# Substitutions in a minibinder against a Paenisporosarcina Nudix protein

The target is a Nudix hydrolase domain-containing protein from Paenisporosarcina.

Target sequence: MEVDHSLEFIEFLHLNEDELHPYEPLAGSYAIIQINHKVLFAFNRFRKRWELPAGKREINETAKECAIRELFEETGQTVPNLKFQGLAKIRNLNSQHIKYNPIYFCKVANLTTFIPNDEMECITLWDLSSDIGPVDDVDLKIWIALKHSLCSN

Starting minibinder: DDDDDDDDSDDDRRRRRLRRQLRAELGALHEAMLREIEANRDASEEEIERLQAAQFAEYERKYEAYLASLQ

Co-folded model of the target and the binder:
């Protein structure tokens, strides 16, 4: 369990999915969705900030299955062809422990209509240019790092 | 006065029931699509996009039916 101001993004590790074994512990998965150069964020009712879709793995769930499930639960989007991009290396500032969050990505053509749920109040598509209010700092850094990778062919 | 306790009218219960039903239907749609992708592991990106478009259309149809049922 992490507190908002207790986590630090260290780096984005660009890996193939079969290269994960030395990176422990694996934490919950992120599902990053892009439409027309904008990225899907969801507003967390409790943390009062915009976040990338993400959450903890359930028992016997793969990292990819987790990303697909969390994306649907939080935003209503079904995207079975999420593509693994690597790991976000995160440090807990209180304990100094390191964790690795699997990062999945997909471009989609359209979003289904959002229905508010117990966790997320609303969604937005954001291009980093407008002021949308509070955004999770770690999540923003994860997207910026991935965006640079996607642009550097 | 203590009139704030009337928060569970018949209409409120109906709306919650309809929302739960919608969420169950959308969850079933989500799971059906995942099963179809699993059954066709060789699906191309174009096949997956076609399935996503079909699922999108069905999702929106269910959402529109839900909105109609609220009115």
């Amino acid at each position: 369990m992490e507190v908002d101001h207790s986590l630090e993004f260290i780096e984005f590790l660009h890996l193939n999915e079969d290269e994960l074994h030395p990176y422990e512990p694996l934490a919950g998965s992120y599902a990053i969705i892009q439409i027309n150069h904008k990225v899907l964020f969801a507003f967390n009712r409790f943390r009062k900030r915009w976040e990338l879709p993400a959450g903890k793995r359930e028992i016997n769930e793969t990292a990819k299955e987790c990303a697909i499930r969390e994306l649907f639960e939080e935003t209503g989007q079904t995207v079975p062809n999420l593509k693994f991009q690597g790991l976000a290396k995160i440090r807990n500032l209180n304990s100094q422990h390191i964790k690795y969050n699997p990062i999945y990505f997909c471009k989609v053509a359209n979003l289904t209509t959002f229905i508010p749920n117990d966790e997320m109040e609303c969604i937005t598509l954001w291009d980093l240019s407008s002021d949308i209010g509070p955004v999770d700092d770690v999540d923003l850094k994860i997207w910026i790092a991935l965006k640079h990778s996607l642009c550097s062919n | 006065d203590d009139d704030d306790d009337d928060d569970d009218s018949d209409d409120d219960r109906r709306r919650r029931r309809l929302r739960r039903q919608l969420r169950a239907e959308l969850g079933a749609l989500h799971e059906a699509m995942l099963r179809e992708i699993e059954a066709n592991r060789d699906a191309s990106e174009e096949e997956i996009e076609r399935l996503q478009a079909a699922q999108f259309a069905e999702y929106e149809r269910k959402y529109e039916a839900y909105l109609a049922s609220l009115q």

Every structure and outcome here was predicted by computer, and none was measured.

## Round 1: Y to Q at position 59, E to Q at position 60

This pair of substitutions in the binder's second helix underperformed the starting sequence in silico. Y59 had rested against the target's T112 and hydrogen-bonded to the backbone of T113, while E60 had bonded to that threonine's backbone and side chain. The glutamines kept the T112 contact and the side-chain bond but no longer engaged the backbone. That loss may explain the result, and the starting sequence stayed on as the parent sequence.

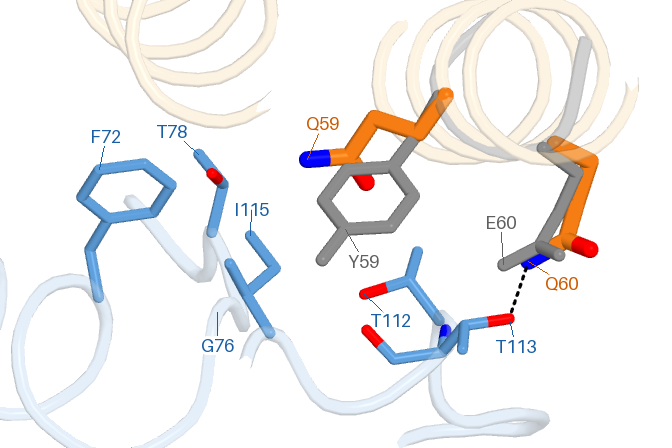
Y to Q at position 59 and E to Q at position 60 near target T112, T113 and I115, with old side chains gray, new ones orange and target residues blue. The close-ups each come from a single predicted structure, whose polar contacts are dashed; the text counts only contacts that most of the models share.

## Round 2: F to H at position 56, Y to P at position 63

In silico, this variant underperformed by a wide margin. The original rings had covered a target loop, F56 lying on N110, L111 and T112, and Y63 on T113 and I115. Afterward the binder could not be placed reliably. Proline disrupts helices, making it a plausible cause, but neither substitution was tested alone.

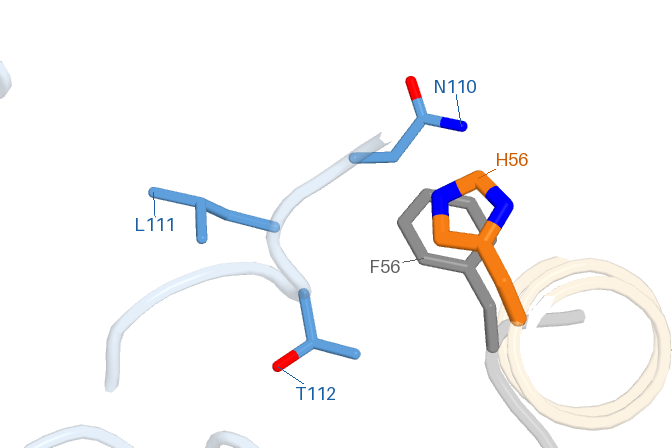
F to H at position 56, overlaid on the earlier pose beside target N110, L111 and T112.

## Round 3: H to Y at position 30, E to R at position 45

The pair heavily underperformed the parent sequence in silico. H30, in the binder's first helix, had nestled against the target's F72 and T78 and hydrogen-bonded to T78. The binder's E45 had formed a salt bridge with target K83. No dependable complex emerged for the variant. Tyrosine may fit poorly, arginine may repel the lysine, or both.

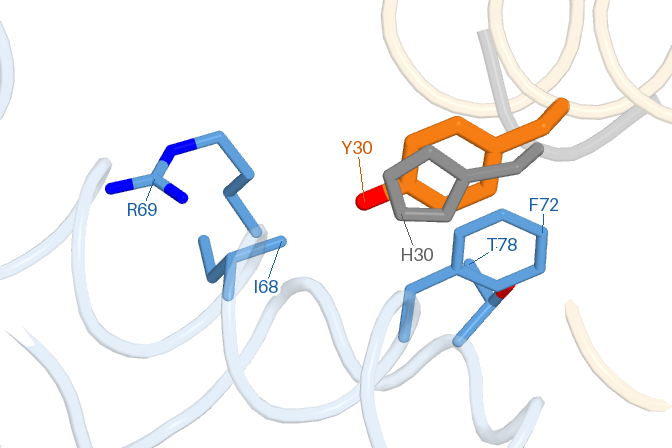
H to Y at position 30, overlaid on the earlier pose near target I68, R69, F72 and T78.

## Round 4: L to A at position 26

Alanine outperformed leucine in silico, and this variant became the parent sequence. L26 had only grazed the target's F72 and I115, whereas A26 sat against F72. The binder's R19 and R23 also reached I115, although its L34 lost contact with P80. The smaller side chain probably let the first helix settle closer to the target.

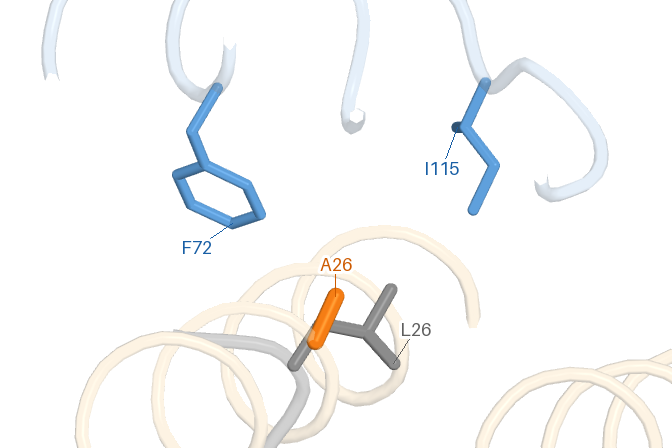
L to A at position 26, with target F72 and I115.

## Round 5: E to D at position 45, F to N at position 56

Together, these substitutions outperformed the parent sequence in silico, and both were carried forward. D45 kept the salt bridge to target K83 but gave up a hydrogen bond that E45 had made to N81. N56 touched only T112, where phenylalanine had also covered N110 and L111.

Elsewhere, the binder's I48 gained contact with P80, and its Q52 switched its hydrogen bond from N81 to the backbone of T78. The shorter side chains may have let the second helix seat better, though neither can take the credit alone.

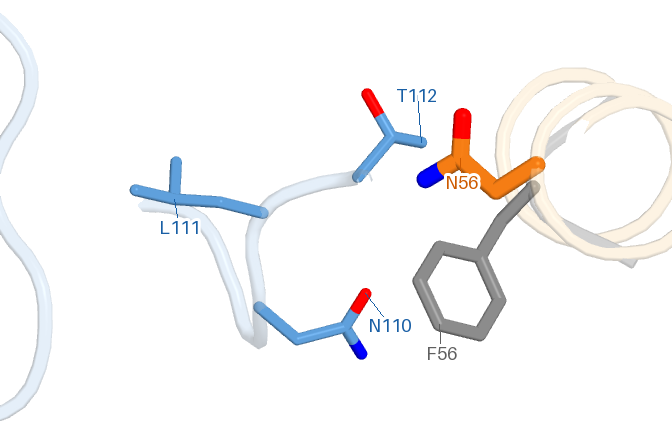
F to N at position 56, with target N110, L111 and T112.

## Round 6: H to I at position 30

This single substitution drastically underperformed in silico. With histidine's contacts to the target's F72 and T78 at stake, isoleucine left the binder without a trustworthy placement. It is hydrophobic but has neither a flat ring nor a side-chain group that can hydrogen-bond to T78, which suggests that the site needs more than a greasy filler.

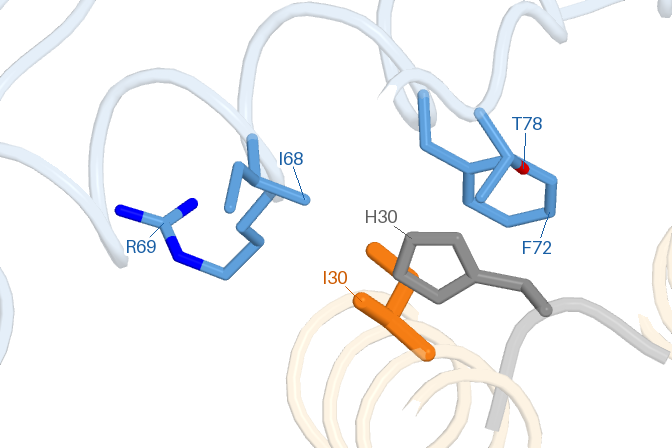
H to I at position 30, with target I68, R69, F72 and T78.

## Round 7: I to V at position 37

Valine matched the parent sequence in silico and was not adopted. Like isoleucine, it leaned on the target's P80, and the binder's D45 picked up a hydrogen bond to N81. The proline ring appears to accept either branched hydrophobic side chain.

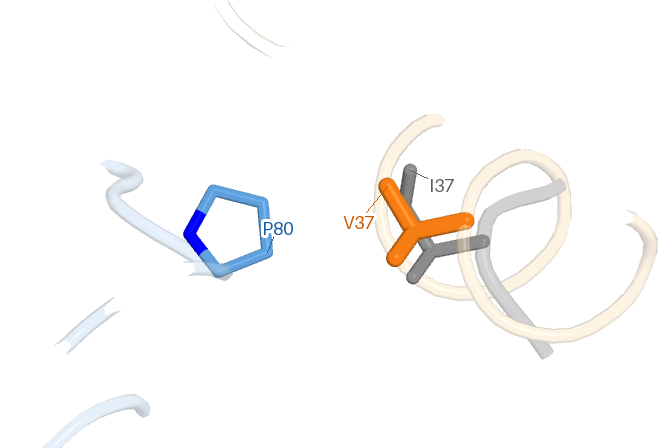
I to V at position 37, with target P80.

## Round 8: L to Y at position 34, E to T at position 49

The variant underperformed severely in silico. L34 had made hydrophobic contact with the target's I68, and Y34 traded that for a hydrogen bond to E65. E49 had only brushed target N81, and T49 made no lasting contact. An exposed hydrogen bond may be poor compensation for hydrophobic packing, so position 34 is the likelier cause, though it was not isolated.

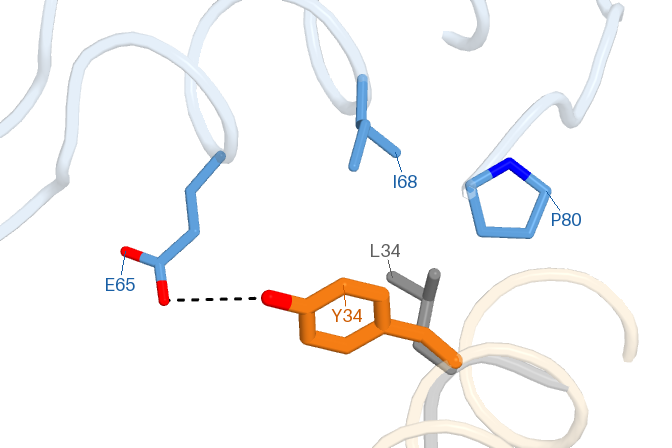
L to Y at position 34, with target E65, I68 and P80.

## Round 9: M to L at position 33, S to A at position 69

These substitutions performed on a par with the parent sequence in silico and were left behind. M33 had touched the target's P80, while L33 reached T78 as well, and the binder's L34 regained P80. Position 69 had no persistent target contact as either serine or alanine. The added contacts brought no evident benefit.

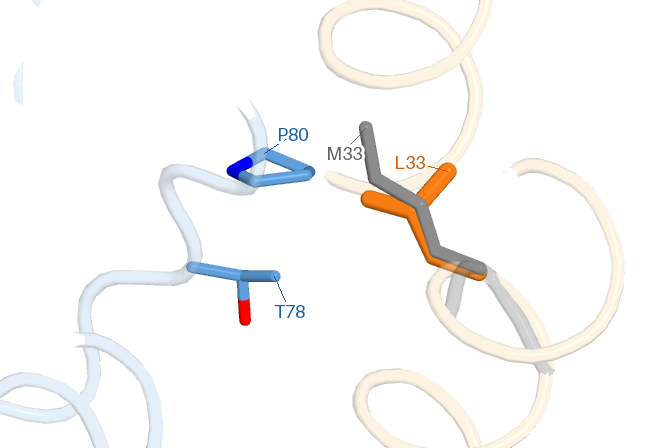
M to L at position 33, with target T78 and P80.

## Round 10: M to L at position 33

On its own, this substitution also drew level in silico, leaving the parent sequence unchanged. L33 touched only P80 on the target, as methionine had, and the binder's L34 again reached that proline. The two similarly sized hydrophobic residues seem interchangeable here.

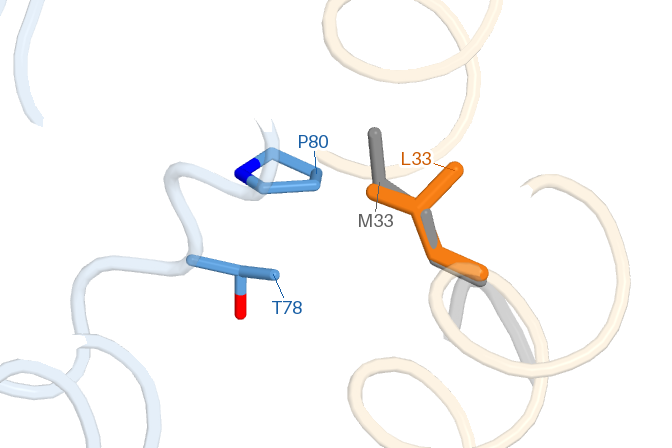
M to L at position 33 as a single substitution, with target T78 and P80.

## Round 11: G to E at position 27

Glutamate neither outperformed nor underperformed glycine in silico, so G27 stayed. Glycine had hardly reached the target's F72, whereas E27 lay against it. Glutamate generally suits a helix better too, yet neither feature translated into a gain.

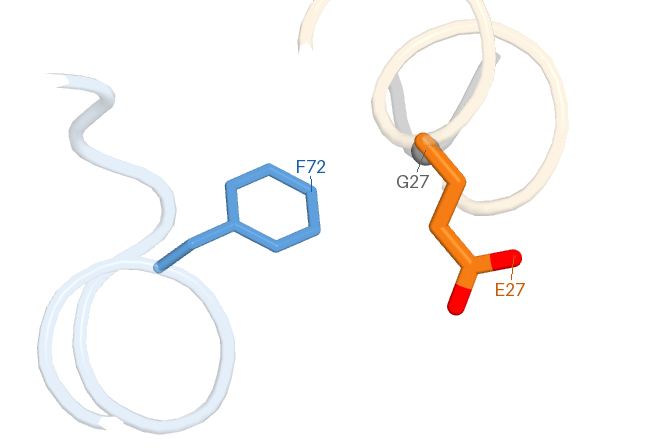
G to E at position 27, with target F72.

## Round 12: Y to E at position 59

In silico, glutamate underperformed tyrosine by a long way. Y59 had spanned the target's T112, T113 and I115 and hydrogen-bonded to the T113 backbone. E59 touched only T112 and I115, and neighboring E60 lost its bonds to T113. In the binder's first helix, R19 moved from I115 to P116 and A26 met I115. A negative charge may sit badly against this loop, particularly as glutamate cannot donate a hydrogen bond to backbone carbonyls.

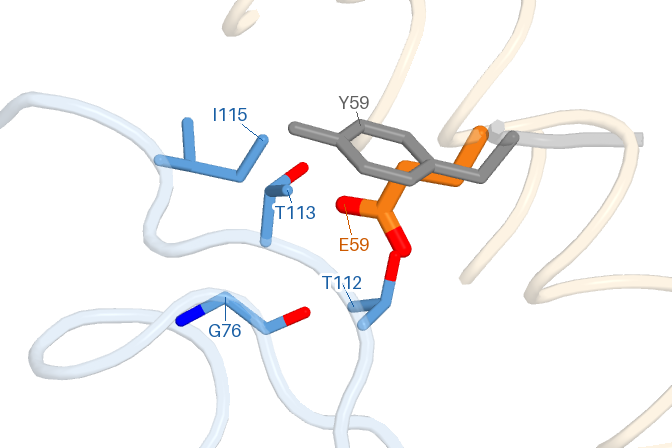
Y to E at position 59, with target G76, T112, T113 and I115.

## Round 13: R to K at position 15, G to E at position 27

The pair came out even with the parent sequence in silico and was not kept. Position 15 made no sustained target contact with either basic residue. E27 once more rested on the target's F72, which glycine had scarcely touched, again to no apparent advantage.

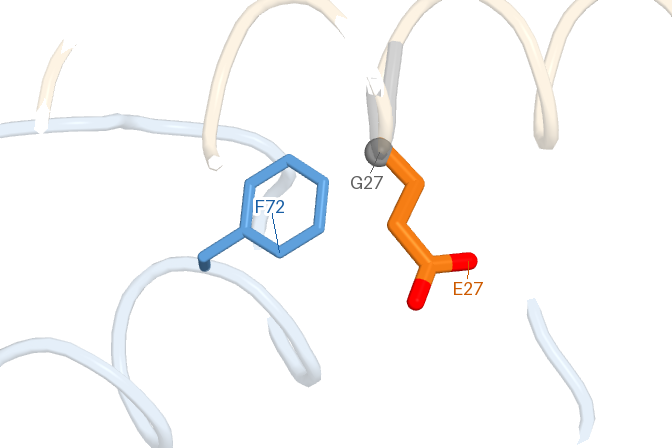
G to E at position 27, with target F72.

## Round 14: H to T at position 30, E to R at position 60

This combination underperformed sharply in silico. It replaced H30, which had engaged the target's F72 and T78, and reversed the charge of E60, which had hydrogen-bonded to T113. The resulting complex was too uncertain to read contacts from. Losing histidine could be enough, as round 6 showed, but the arginine may have contributed.

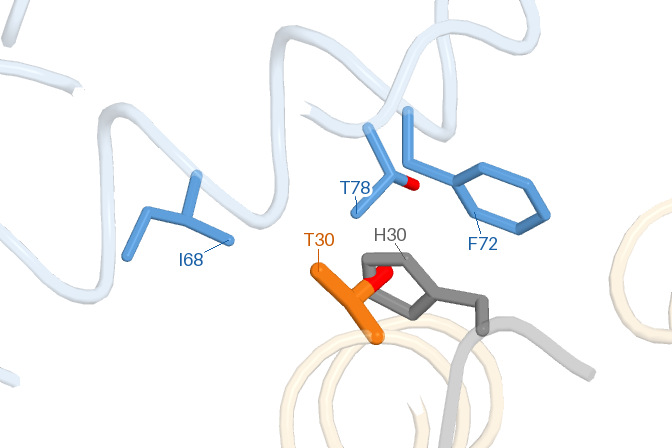
H to T at position 30, with target I68, F72 and T78.

## Round 15: E to N at position 49

Asparagine made no appreciable difference in silico, and the parent sequence stood. N49 formed a hydrogen bond to the target's N81, which glutamate had only skimmed. A bond at the rim of an interface competes with water, which may be why it added so little.

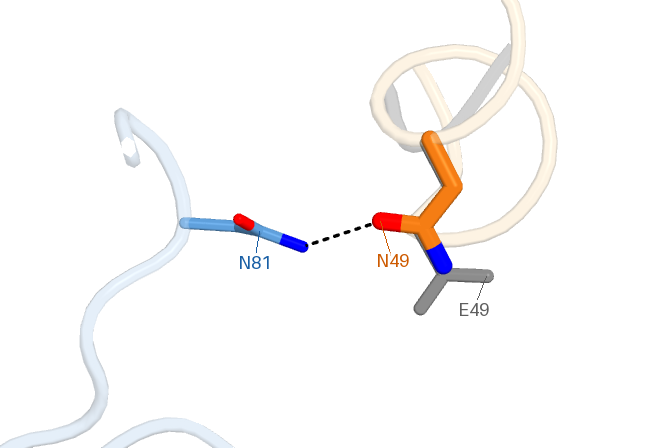
E to N at position 49, with target N81.

## Round 16: R to K at position 16, Y to Q at position 59

The variant kept pace with the parent sequence in silico without replacing it. Position 16 had no stable target contact before or after. Q59 touched the target's T112 and I115, retained tyrosine's hydrogen bond to the T113 backbone and added bonding to the G76 backbone. The binder's N56 also bonded to T112 through its own backbone.

As in round 12, the binder's E60 let go of T113, and its R19 and A26 shifted, so those changes alone seem insufficient to explain that round's drop. Unlike glutamate, glutamine is neutral and can donate hydrogen bonds. In round 1, with a different parent sequence and Q60 beside it, Q59 had not made these backbone bonds.

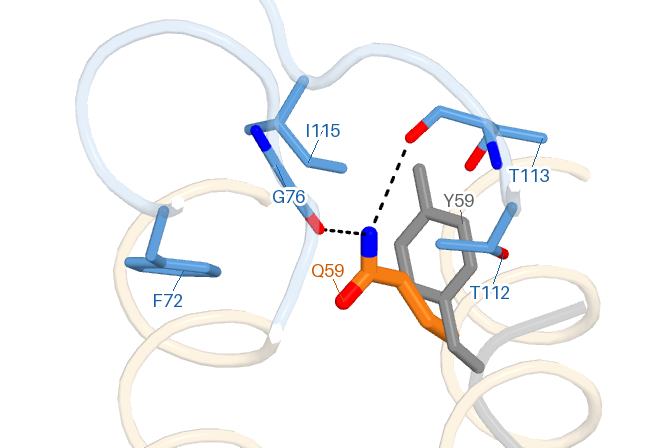
Y to Q at position 59, with target G76, T112, T113 and I115.

## Round 17: M to F at position 33, Y to F at position 59

In silico, the two phenylalanines tied with the parent sequence, which was retained. F33 added target T78 to methionine's P80 contact, while the binder's L34 gained P80 and its I48 lost it. F59 covered T112, T113 and I115 as tyrosine had, without the backbone hydrogen bond. The ring alone may suffice, unless F33 offset a loss.

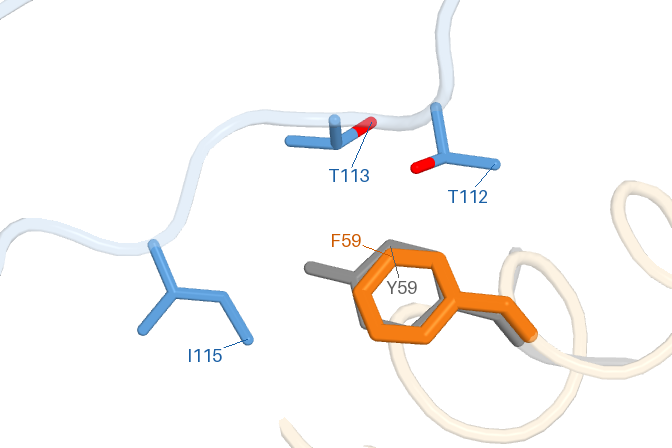
Y to F at position 59, with target T112, T113 and I115.

## Round 18: A to L at position 26, Y to H at position 59

This variant underperformed in silico and was set aside. L26 gave up alanine's close contact with target F72 and again merely grazed F72 and I115. H59 kept the bond to the T113 backbone but packed only against T112. Undoing round 4 probably cost something, and the smaller ring may have too.

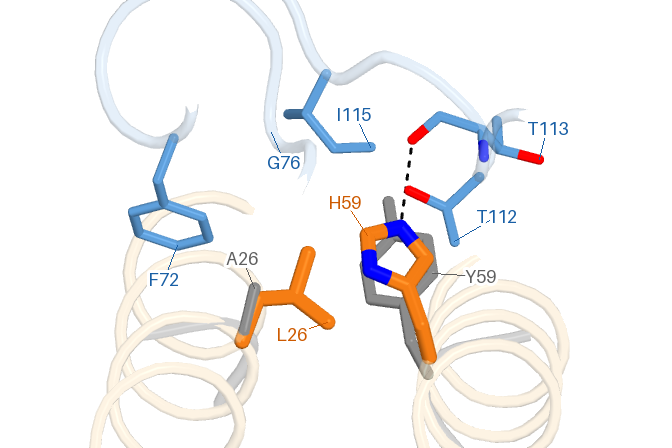
Y to H at position 59 and A to L at position 26, with target F72, T112, T113 and I115.

## The resulting design

The best design came from round 5 and carried L to A at position 26, E to D at position 45 and F to N at position 56. It far outperformed the starting sequence in silico, with a confidently predicted interface.

Final sequence: DDDDDDDDSDDDRRRRRLRRQLRAEAGALHEAMLREIEANRDASDEEIERLQAAQNAEYERKYEAYLASLQ

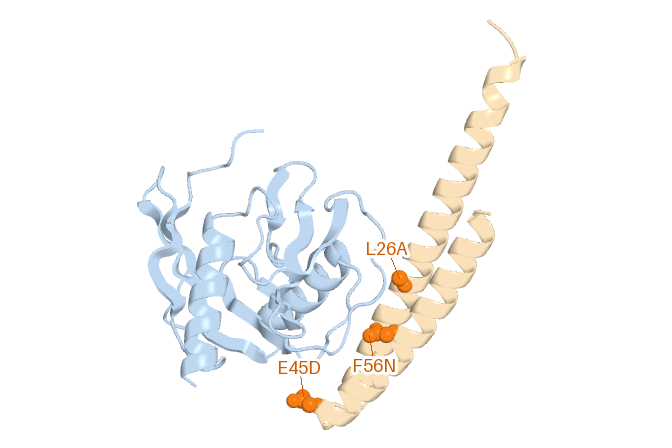
The final complex, with the target pale blue, the binder pale orange and the side chains that differ from the start as orange spheres.

## What the predictions favor against this target

In the binder's first helix, the predictions favor histidine at position 30, against the target's F72 and hydrogen-bonded to T78. Every variant that replaced it lost a reliable placement. They also favor a small residue at position 26 beside F72, leucine at 34 against I68, and hydrophobic residues at 33 and 37 over P80, where the exact choice mattered little. The binder's R19, L22 and R23 gather around target I115.

In the second helix, the favored design has the short D45 and N56 pair, with the acid facing target K83. Its I48 lies on P80 and N81, and Q52 and Q55 hydrogen-bond to T78. Along the target's T112 to I115 loop, position 59 appears to need a broad aromatic ring or a neutral side chain that bonds to the backbone, with E60 and Y63 meeting T113.

The predictions argue against replacing H30, restoring leucine at 26 or putting an acid at 59. Tyrosine at 34, arginine at 45 or 60 and proline at 63 are also suspect, though each was tried only alongside another substitution. Extra contacts from positions 27 and 49 brought no predicted gain, whereas every improvement came from making side chains smaller.